Client: The target is a redox-active disulfide protein from Geobacteraceae: MKIEVLGTGCVDCITLYENTKKALAESGKQGEVLKVVEISSMLKYGITSLPALVIDGQLTCSGKLLSVAEIKGMI

The starting design is a nanobody: QVQLQESGGGLVQAGGSLRLSCAASGSTSYIDAFGWYRQAPGKEREQVAGIYFGNRIDYADSVKGRFTISRDNDTVYLQMNSLKPEDTAVYYCAALARPRSPSGRAKLYWGQGTQVTVSS

Structure prediction before any mutation:
């Protein structure tokens, strides 16, 4: 599976990225977590607020910080 | 709130040059990234160039070597050289801006666009 964490250098963006890596590792599933800063990715998914989480090309949240447990429930 | 105002568009002959400018104004914010995008009639909006914190710069393959993005504080520029008819589009400035607070979250802002027309 491919997980994109859209964010800048803000605290919530960094935290979402770390929570996502931990959730994937704890799930035991194969995949990768990418940190994405490009505006073009926001345009592609219709995102206007960061941080955002895209799982296998599907936007799952934007403008919100998710916990490890919440992310595990989505993957 | 951030407002983006583009300028510098117009009509130019193929092989010519234009310089686009985009000034950001409004409430005091960190601007984490600027980008230039374009949309031709009947096509989807596409990235032309982006400039991000840490001085990372990206270009679309179709403009590499011809276009140059640069930034001076809250103004971003696009120098467009060796223009081709296929560069004809409305060019949009985009910015990722966040408030000056530890928990500030970035929002994406767009300009109104400026027309660039390249005649053969």

How does it sit?

Consultant: Every structure and every shift in binding discussed here is a computational prediction, unconfirmed by measurement. Numbering runs sequentially along each chain, not by an antibody scheme.

The binder's framework residues Tyr37 and Trp110 join Ala94, Leu96 and Leu108 of its CDR3 loop around target Ile39. Binder Ala106 and Leu108 make backbone hydrogen bonds with target Leu50 and Thr48, while binder Arg105 forms a salt bridge with target Asp12. From CDR2, Tyr52 lies against target Val37 and Glu38, and Arg56 pairs with that glutamate.

Client: Take the binder substitutions F34Y, R56K, A94G and R105T. Phe34 grazes target Ile39, Ala94 rests against it, and both arginines make salt bridges. What happens?

Consultant: This variant scores below the start. It cannot be placed reliably, so its contacts are unknown. Threonine cannot replace arginine's charge, which may contribute.

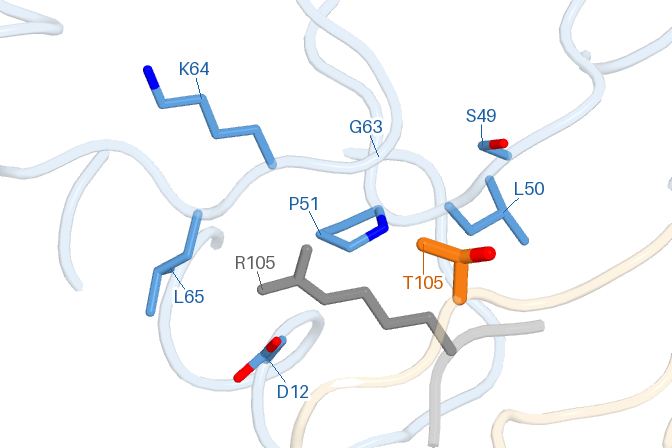
R105T near target Asp12, Pro51 and Lys64, with the old side chain gray, the new one orange and target residues blue. Throughout, dashed lines are the polar contacts of just the one model drawn; the text counts only contacts that most of the models share.

Client: What about Y52W, F53L, A95V and L108I? Tyr52 meets target Val37 and Glu38, and Leu108 meets target Ile39, Met42 and Thr48. The others make no lasting contact.

Consultant: Together they are expected to hurt, and no dependable pose emerges. A larger ring at 52 or earlier branching at 108 might fit poorly.

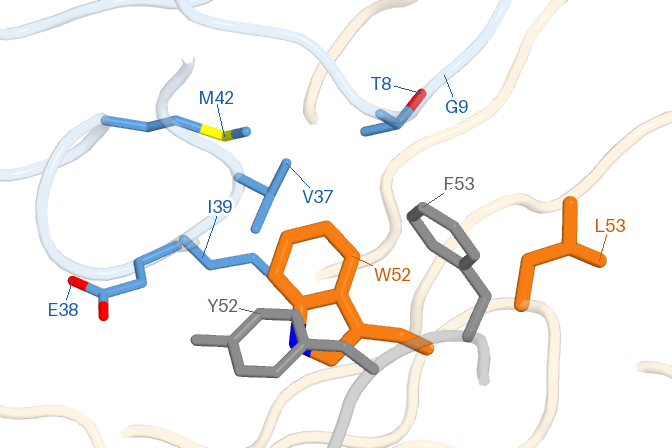
Y52W and F53L near target Thr8, Val37 and Glu38.

Client: And A94S, S103F and R105H? Ala94 touches target Ile39, while Ser103 brushes target Asp12, the partner of Arg105.

Consultant: Binding is predicted to be weaker than at the start. The placement is uncertain, but serine brings polarity to a hydrophobic contact, and the mostly neutral histidine probably gives up the salt bridge.

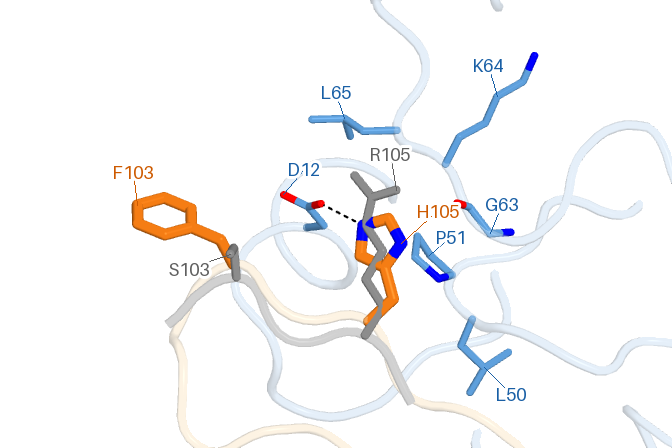
R105H and S103F near target Asp12, Gly63 and Lys64.

Client: Next come F53P, G104A and A106E. Phe53 has no stable contact, Gly104 grazes target Cys10, and Ala106 lies against target Leu50.

Consultant: This one scores above the start and becomes the current lead. Glu106 keeps the backbone bond with target Leu50 and hydrogen-bonds to both the side chain and backbone of target Thr8, which binder Asp32 releases. Pro53 and Ala104 touch the target only lightly, and Tyr52 gains packing and a hydrogen bond with target Ile39. Glutamate's reach plausibly helps, though its effect is not isolated.

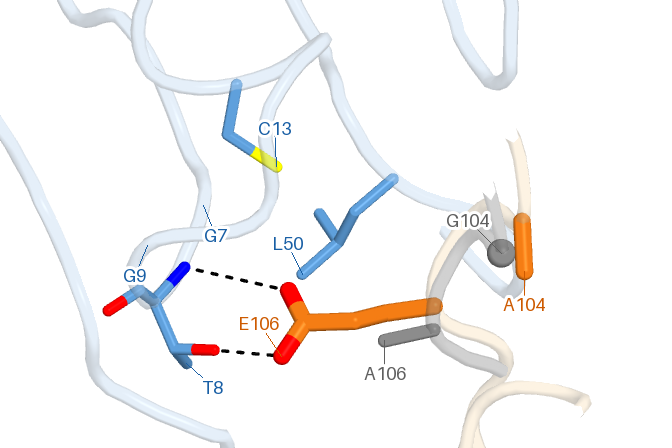
A106E and G104A near target Thr8, Cys13 and Leu50.

Client: On that lead, how do A33G, Y52E and R56E fare? Ala33 skims target Ile39, Tyr52 covers target Val37 through Ile39, and Arg56 pairs with target Glu38.

Consultant: They score far below it, with no trustworthy pose. Placing glutamates beside target Glu38 probably turns attraction into repulsion.

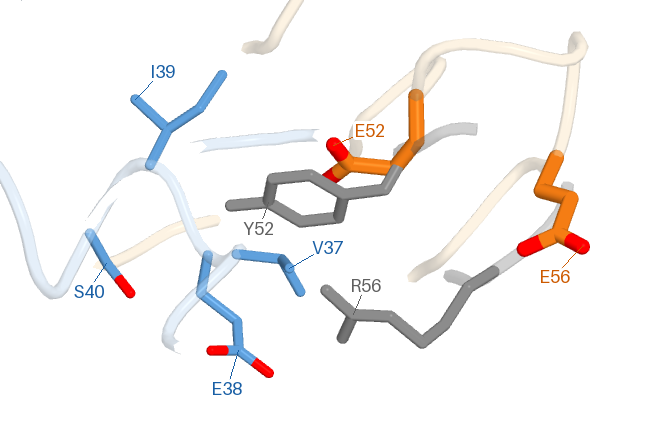
Y52E and R56E near target Val37, Glu38 and Ile39.

Client: Consider I57L, S101Y, P102R and S103R. Ile57 and Ser101 hold no contact, while Pro102 and Ser103 brush target Val11 and Asp12 respectively.

Consultant: The variant is predicted to bind more tightly, so all four carry forward. Among them, only Arg103 reaches the target, faintly, at Cys10. Binder Ala104 gains a backbone bond with target Asp12 and Trp110 meets target Leu43, while binder Gln47 and Tyr52 lose some packing. The loop may settle differently, but the new side chains' contacts do not explain the gain.

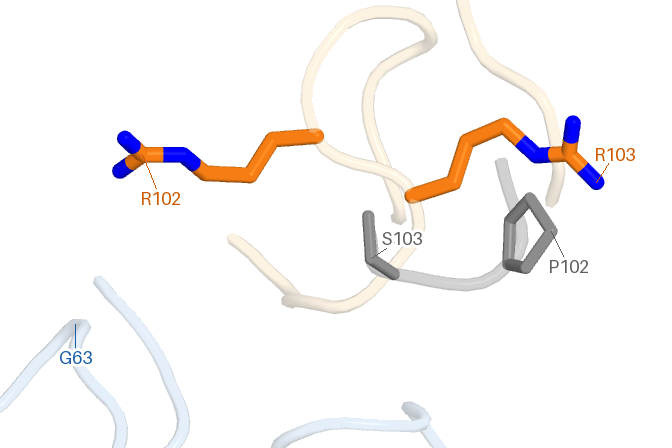
S103R and P102R near target Gly63, with the old binder overlaid on the new pose.

Client: What of Y52R and L108F? Tyr52 touches target Glu38 and bonds to the backbone of target Ile39; Leu108 sits among target Ile39, Met42 and Thr48.

Consultant: Much weaker binding is predicted, and the pose is unresolved. Phenylalanine may crowd leucine's site, and arginine may be a poor stand-in for the tyrosine ring.

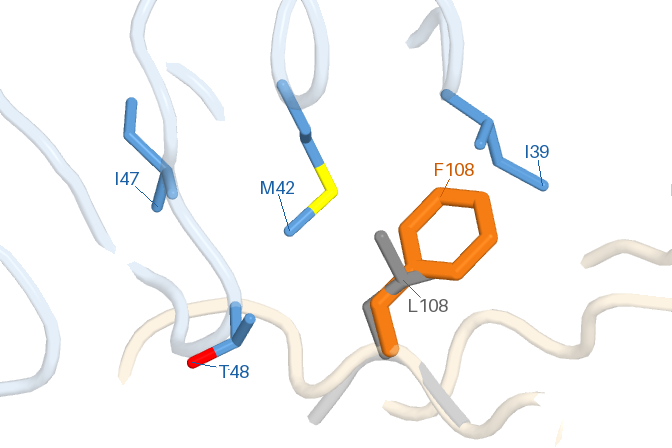
L108F near target Ile39, Met42 and Thr48, with the variant overlaid on the earlier design's pose.

Client: Then G35Q, L96I and A104S? Gly35 grazes target Ile39, Leu96 contacts target Ile39, Met42 and Leu50, and Ala104 makes backbone bonds with target Val11 and Asp12.

Consultant: These are expected to hurt badly. Without a reliable pose, one guess is that glutamine needs room that glycine does not.

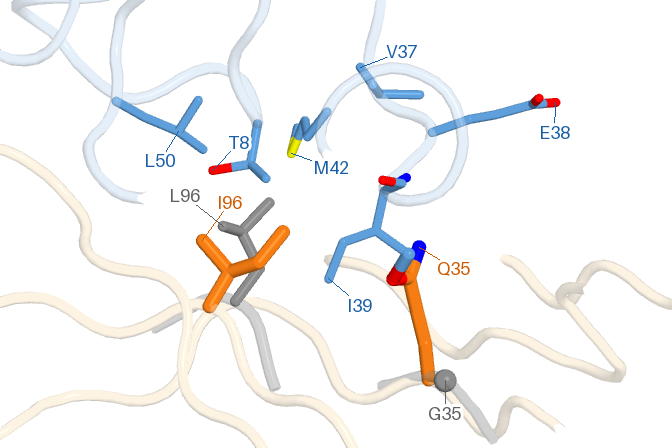
L96I and G35Q near target Ile39, Met42 and Leu50.

Client: How about L96V and K107N? Leu96 has those same hydrophobic contacts, and Lys107 lightly touches target Thr48 and Ser49.

Consultant: The pair scores above the current lead and is kept. Val96 contacts target Thr8, Ile39 and Met42, while Asn107 stays in light contact. Binder Tyr52 regains target Val37 and Trp110 gains target Ile39, though Arg105 leaves target Pro51. The smaller valine might let its neighbors settle closer, but either substitution could be responsible.

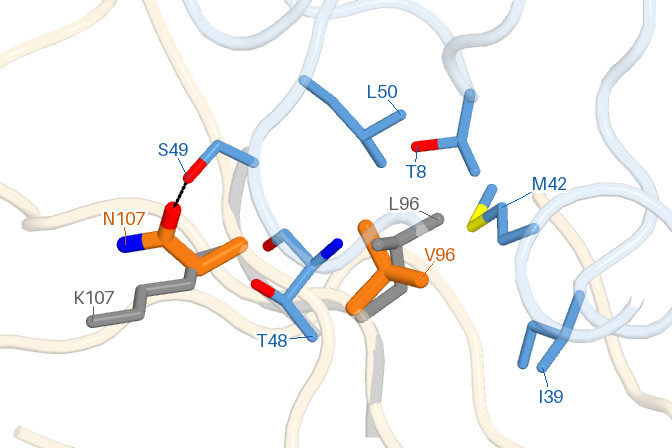
L96V and K107N near target Thr8, Ile39, Met42 and Ser49.

Client: Now Y52I, R103Y and N107R. Tyr52 spans target Val37 through Ile39, Arg103 skims target Cys10 and Val11, and Asn107 skims target Thr48 through Leu50.

Consultant: That variant scores far below the current lead and has no clear placement. Isoleucine lacks tyrosine's ring and hydroxyl, a possible cause.

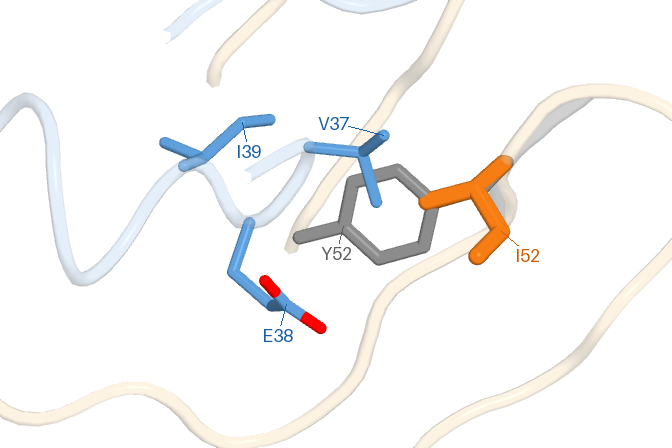
Y52I near target Val37, Glu38 and Ile39, with the variant superimposed on the earlier design's pose.

Client: And D32Q, Y52R and R103K? Asp32 only grazes target Thr8, and the other two sit as before.

Consultant: It is predicted to bind far more weakly. Gln32 stays marginal and Lys103 makes a backbone bond with target Val11. Arg52 retains only target Val37, and binder Arg56 loses its salt bridge, which suggests that the CDR2 contacts depend on each other.

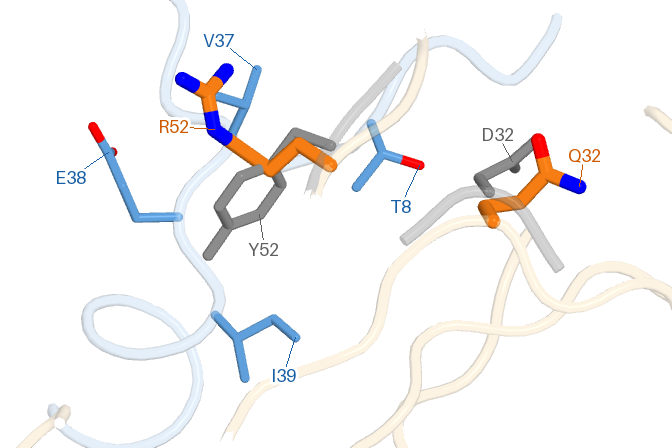
Y52R and D32Q near target Thr8, Val37 and Glu38.

Client: What do D32G and P53L do? Both old residues just reach target Thr8.

Consultant: They are expected to hurt. Gly32 remains peripheral, Leu53 meets target Gly9, and Ala33 gains target Ile39. However, binder Tyr37, Arg45 and Ala94 lose packing against target Ser40, Leu43 and Ile39 respectively, so the binder may shift against that helix.

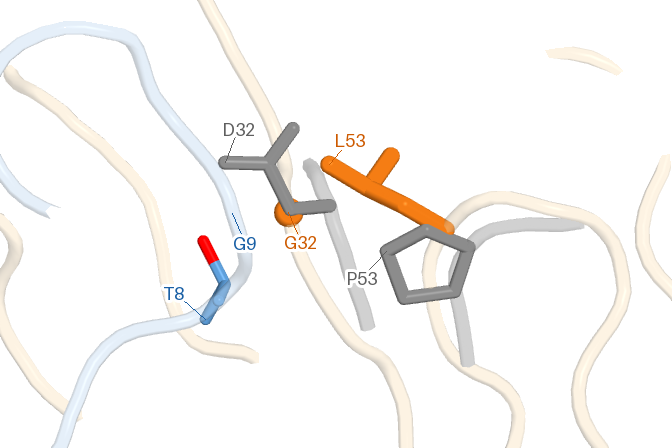
P53L and D32G near target Thr8 and Gly9.

Client: Take S29F, I31V and R98S. Only Arg98 has a steady contact, with target Cys10.

Consultant: Tighter binding is predicted, making this the current lead. None of the new residues holds a contact with the target, so the interface offers no clear explanation.

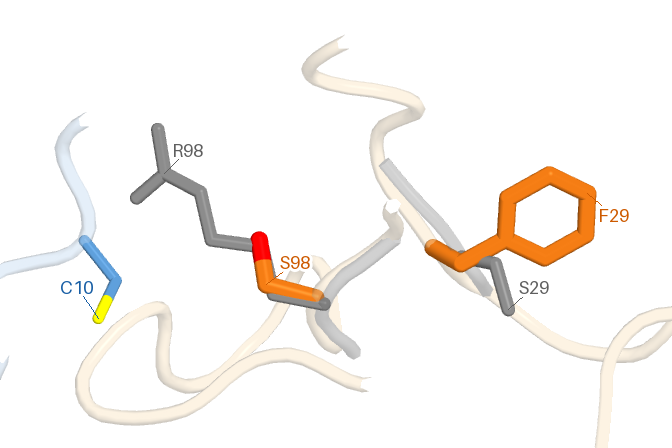
R98S and S29F, shown with target Cys10.

Client: What about Y52H, R103K and A104G? Tyr52 still spans target Val37 through Ile39, while Arg103 and Ala104 make backbone bonds with target Val11 and Asp12.

Consultant: The set scores far below the current lead. His52 only brushes tyrosine's partners, and Lys103 loses the backbone bond, although Gly104 keeps its own. Binder Glu106, Leu108 and Trp110 also shed packing. Histidine may be too short to do tyrosine's job, and glycine may loosen the loop.

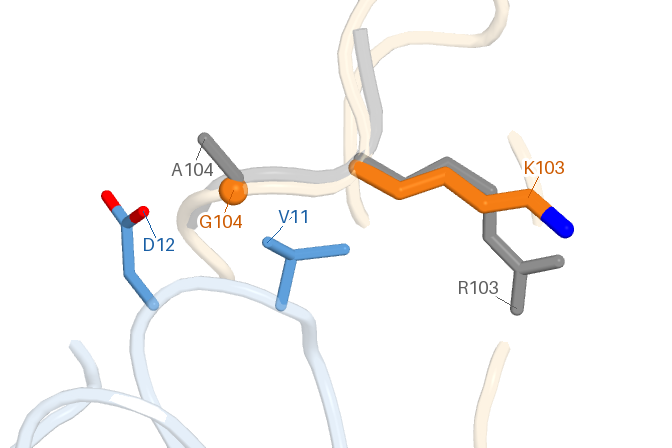
A104G and R103K near target Val11 and Asp12.

Client: And D32E, P53V and R105I? Asp32 grazes target Thr8 and Pro53 rests on it. Arg105 pairs with target Asp12 and contacts target Gly63 and Lys64.

Consultant: Predicted binding is much weaker. Ile105 keeps only packing against target Gly63, and Glu32 and Val53 make faint contacts. Binder Ala94 and Val96 lose packing, Ala104 loses its backbone bond, and Asp58 nears the like-charged target Glu38. Binder Arg102 picks up the salt bridge to target Asp12, apparently without making up for those losses.

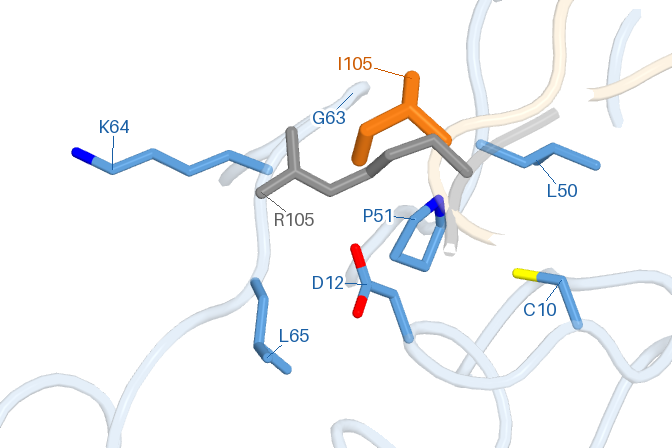
R105I near target Asp12, Gly63 and Lys64.

Client: Suppose D32E comes with Y52R and R103V, replacing the tyrosine along target Val37 through Ile39 and the arginine bonded to target Val11?

Consultant: That is expected to hurt greatly. Glu32 and Val103 hardly engage, and binder Arg105 and Glu106 lose some packing. Again Arg52 holds only target Val37 and the Arg56 salt bridge disappears, strengthening the suspicion against Y52R.

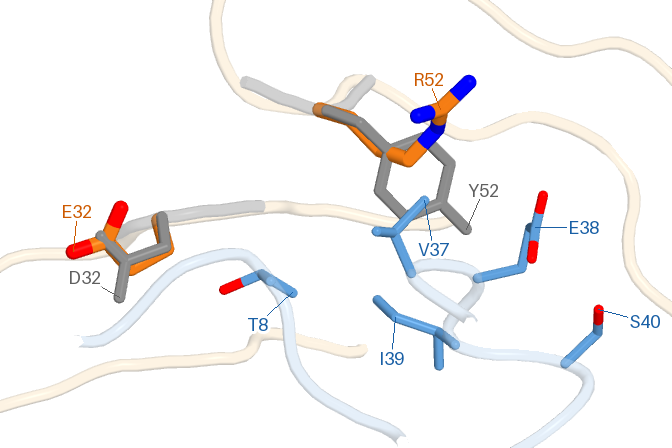
Y52R and D32E near target Thr8, Val37, Glu38 and Ile39.

Client: How do A94D, V96P and L108F fare? All three old residues contact target Ile39, and Val96 and Leu108 also meet target Met42.

Consultant: They score far below the current lead, with no credible pose. A buried charge, a constrained backbone and a bulkier ring could each disrupt this hydrophobic cluster.

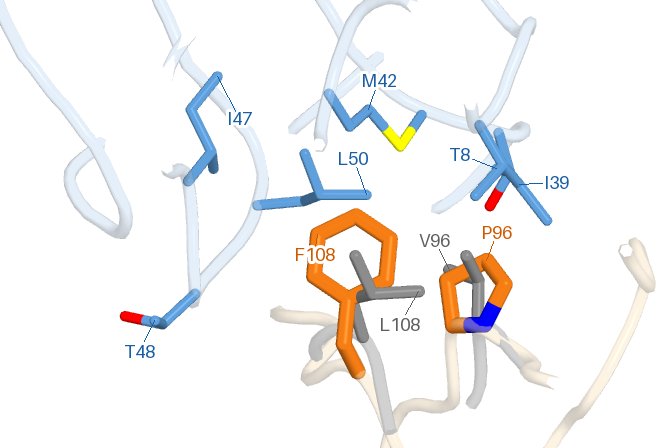
L108F and V96P near target Ile39, Met42 and Thr48.

Client: Which design is best overall?

Consultant: The one carrying S29F, I31V, F53P, I57L, L96V, R98S, S101Y, P102R, S103R, G104A, A106E and K107N: QVQLQESGGGLVQAGGSLRLSCAASGSTFYVDAFGWYRQAPGKEREQVAGIYPGNRLDYADSVKGRFTISRDNDTVYLQMNSLKPEDTAVYYCAAVASPRYRRARENLYWGQGTQVTVSS

It scores far above the start, with moderate confidence in its modelled interface.

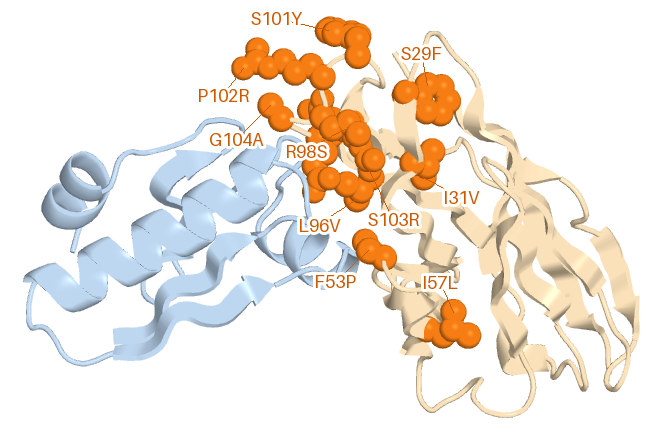
The final complex, with the target pale blue, the binder pale orange and side chains that differ from the start as orange spheres.

Client: So what does this target want from a binder?

Consultant: Substitutions always come in groups here, so individual preferences are inferences. The predictions favor compact hydrophobic side chains around target Ile39 and Met42, namely binder Ala94, Val96 and Leu108, flanked by the aromatic Tyr37 and Trp110. In CDR2 they favor Tyr52, which combines ring packing with a hydrogen bond to the backbone of target Ile39, along with Pro53 against target Thr8 and a positive Arg56 facing target Glu38.

In CDR3 they favor backbone pairing with target Val11, Asp12, Thr48 and Leu50, supported by Arg105 opposite target Asp12, Glu106 bonding to target Thr8, and Asn107 bonding to target Ser49. Every variant that replaces binder Tyr52, Arg56, Ala94, Arg105 or Leu108 scores below its parent. The predictions argue for keeping those, and for avoiding added negative charge beside target Glu38 and extra bulk or polarity around target Ile39.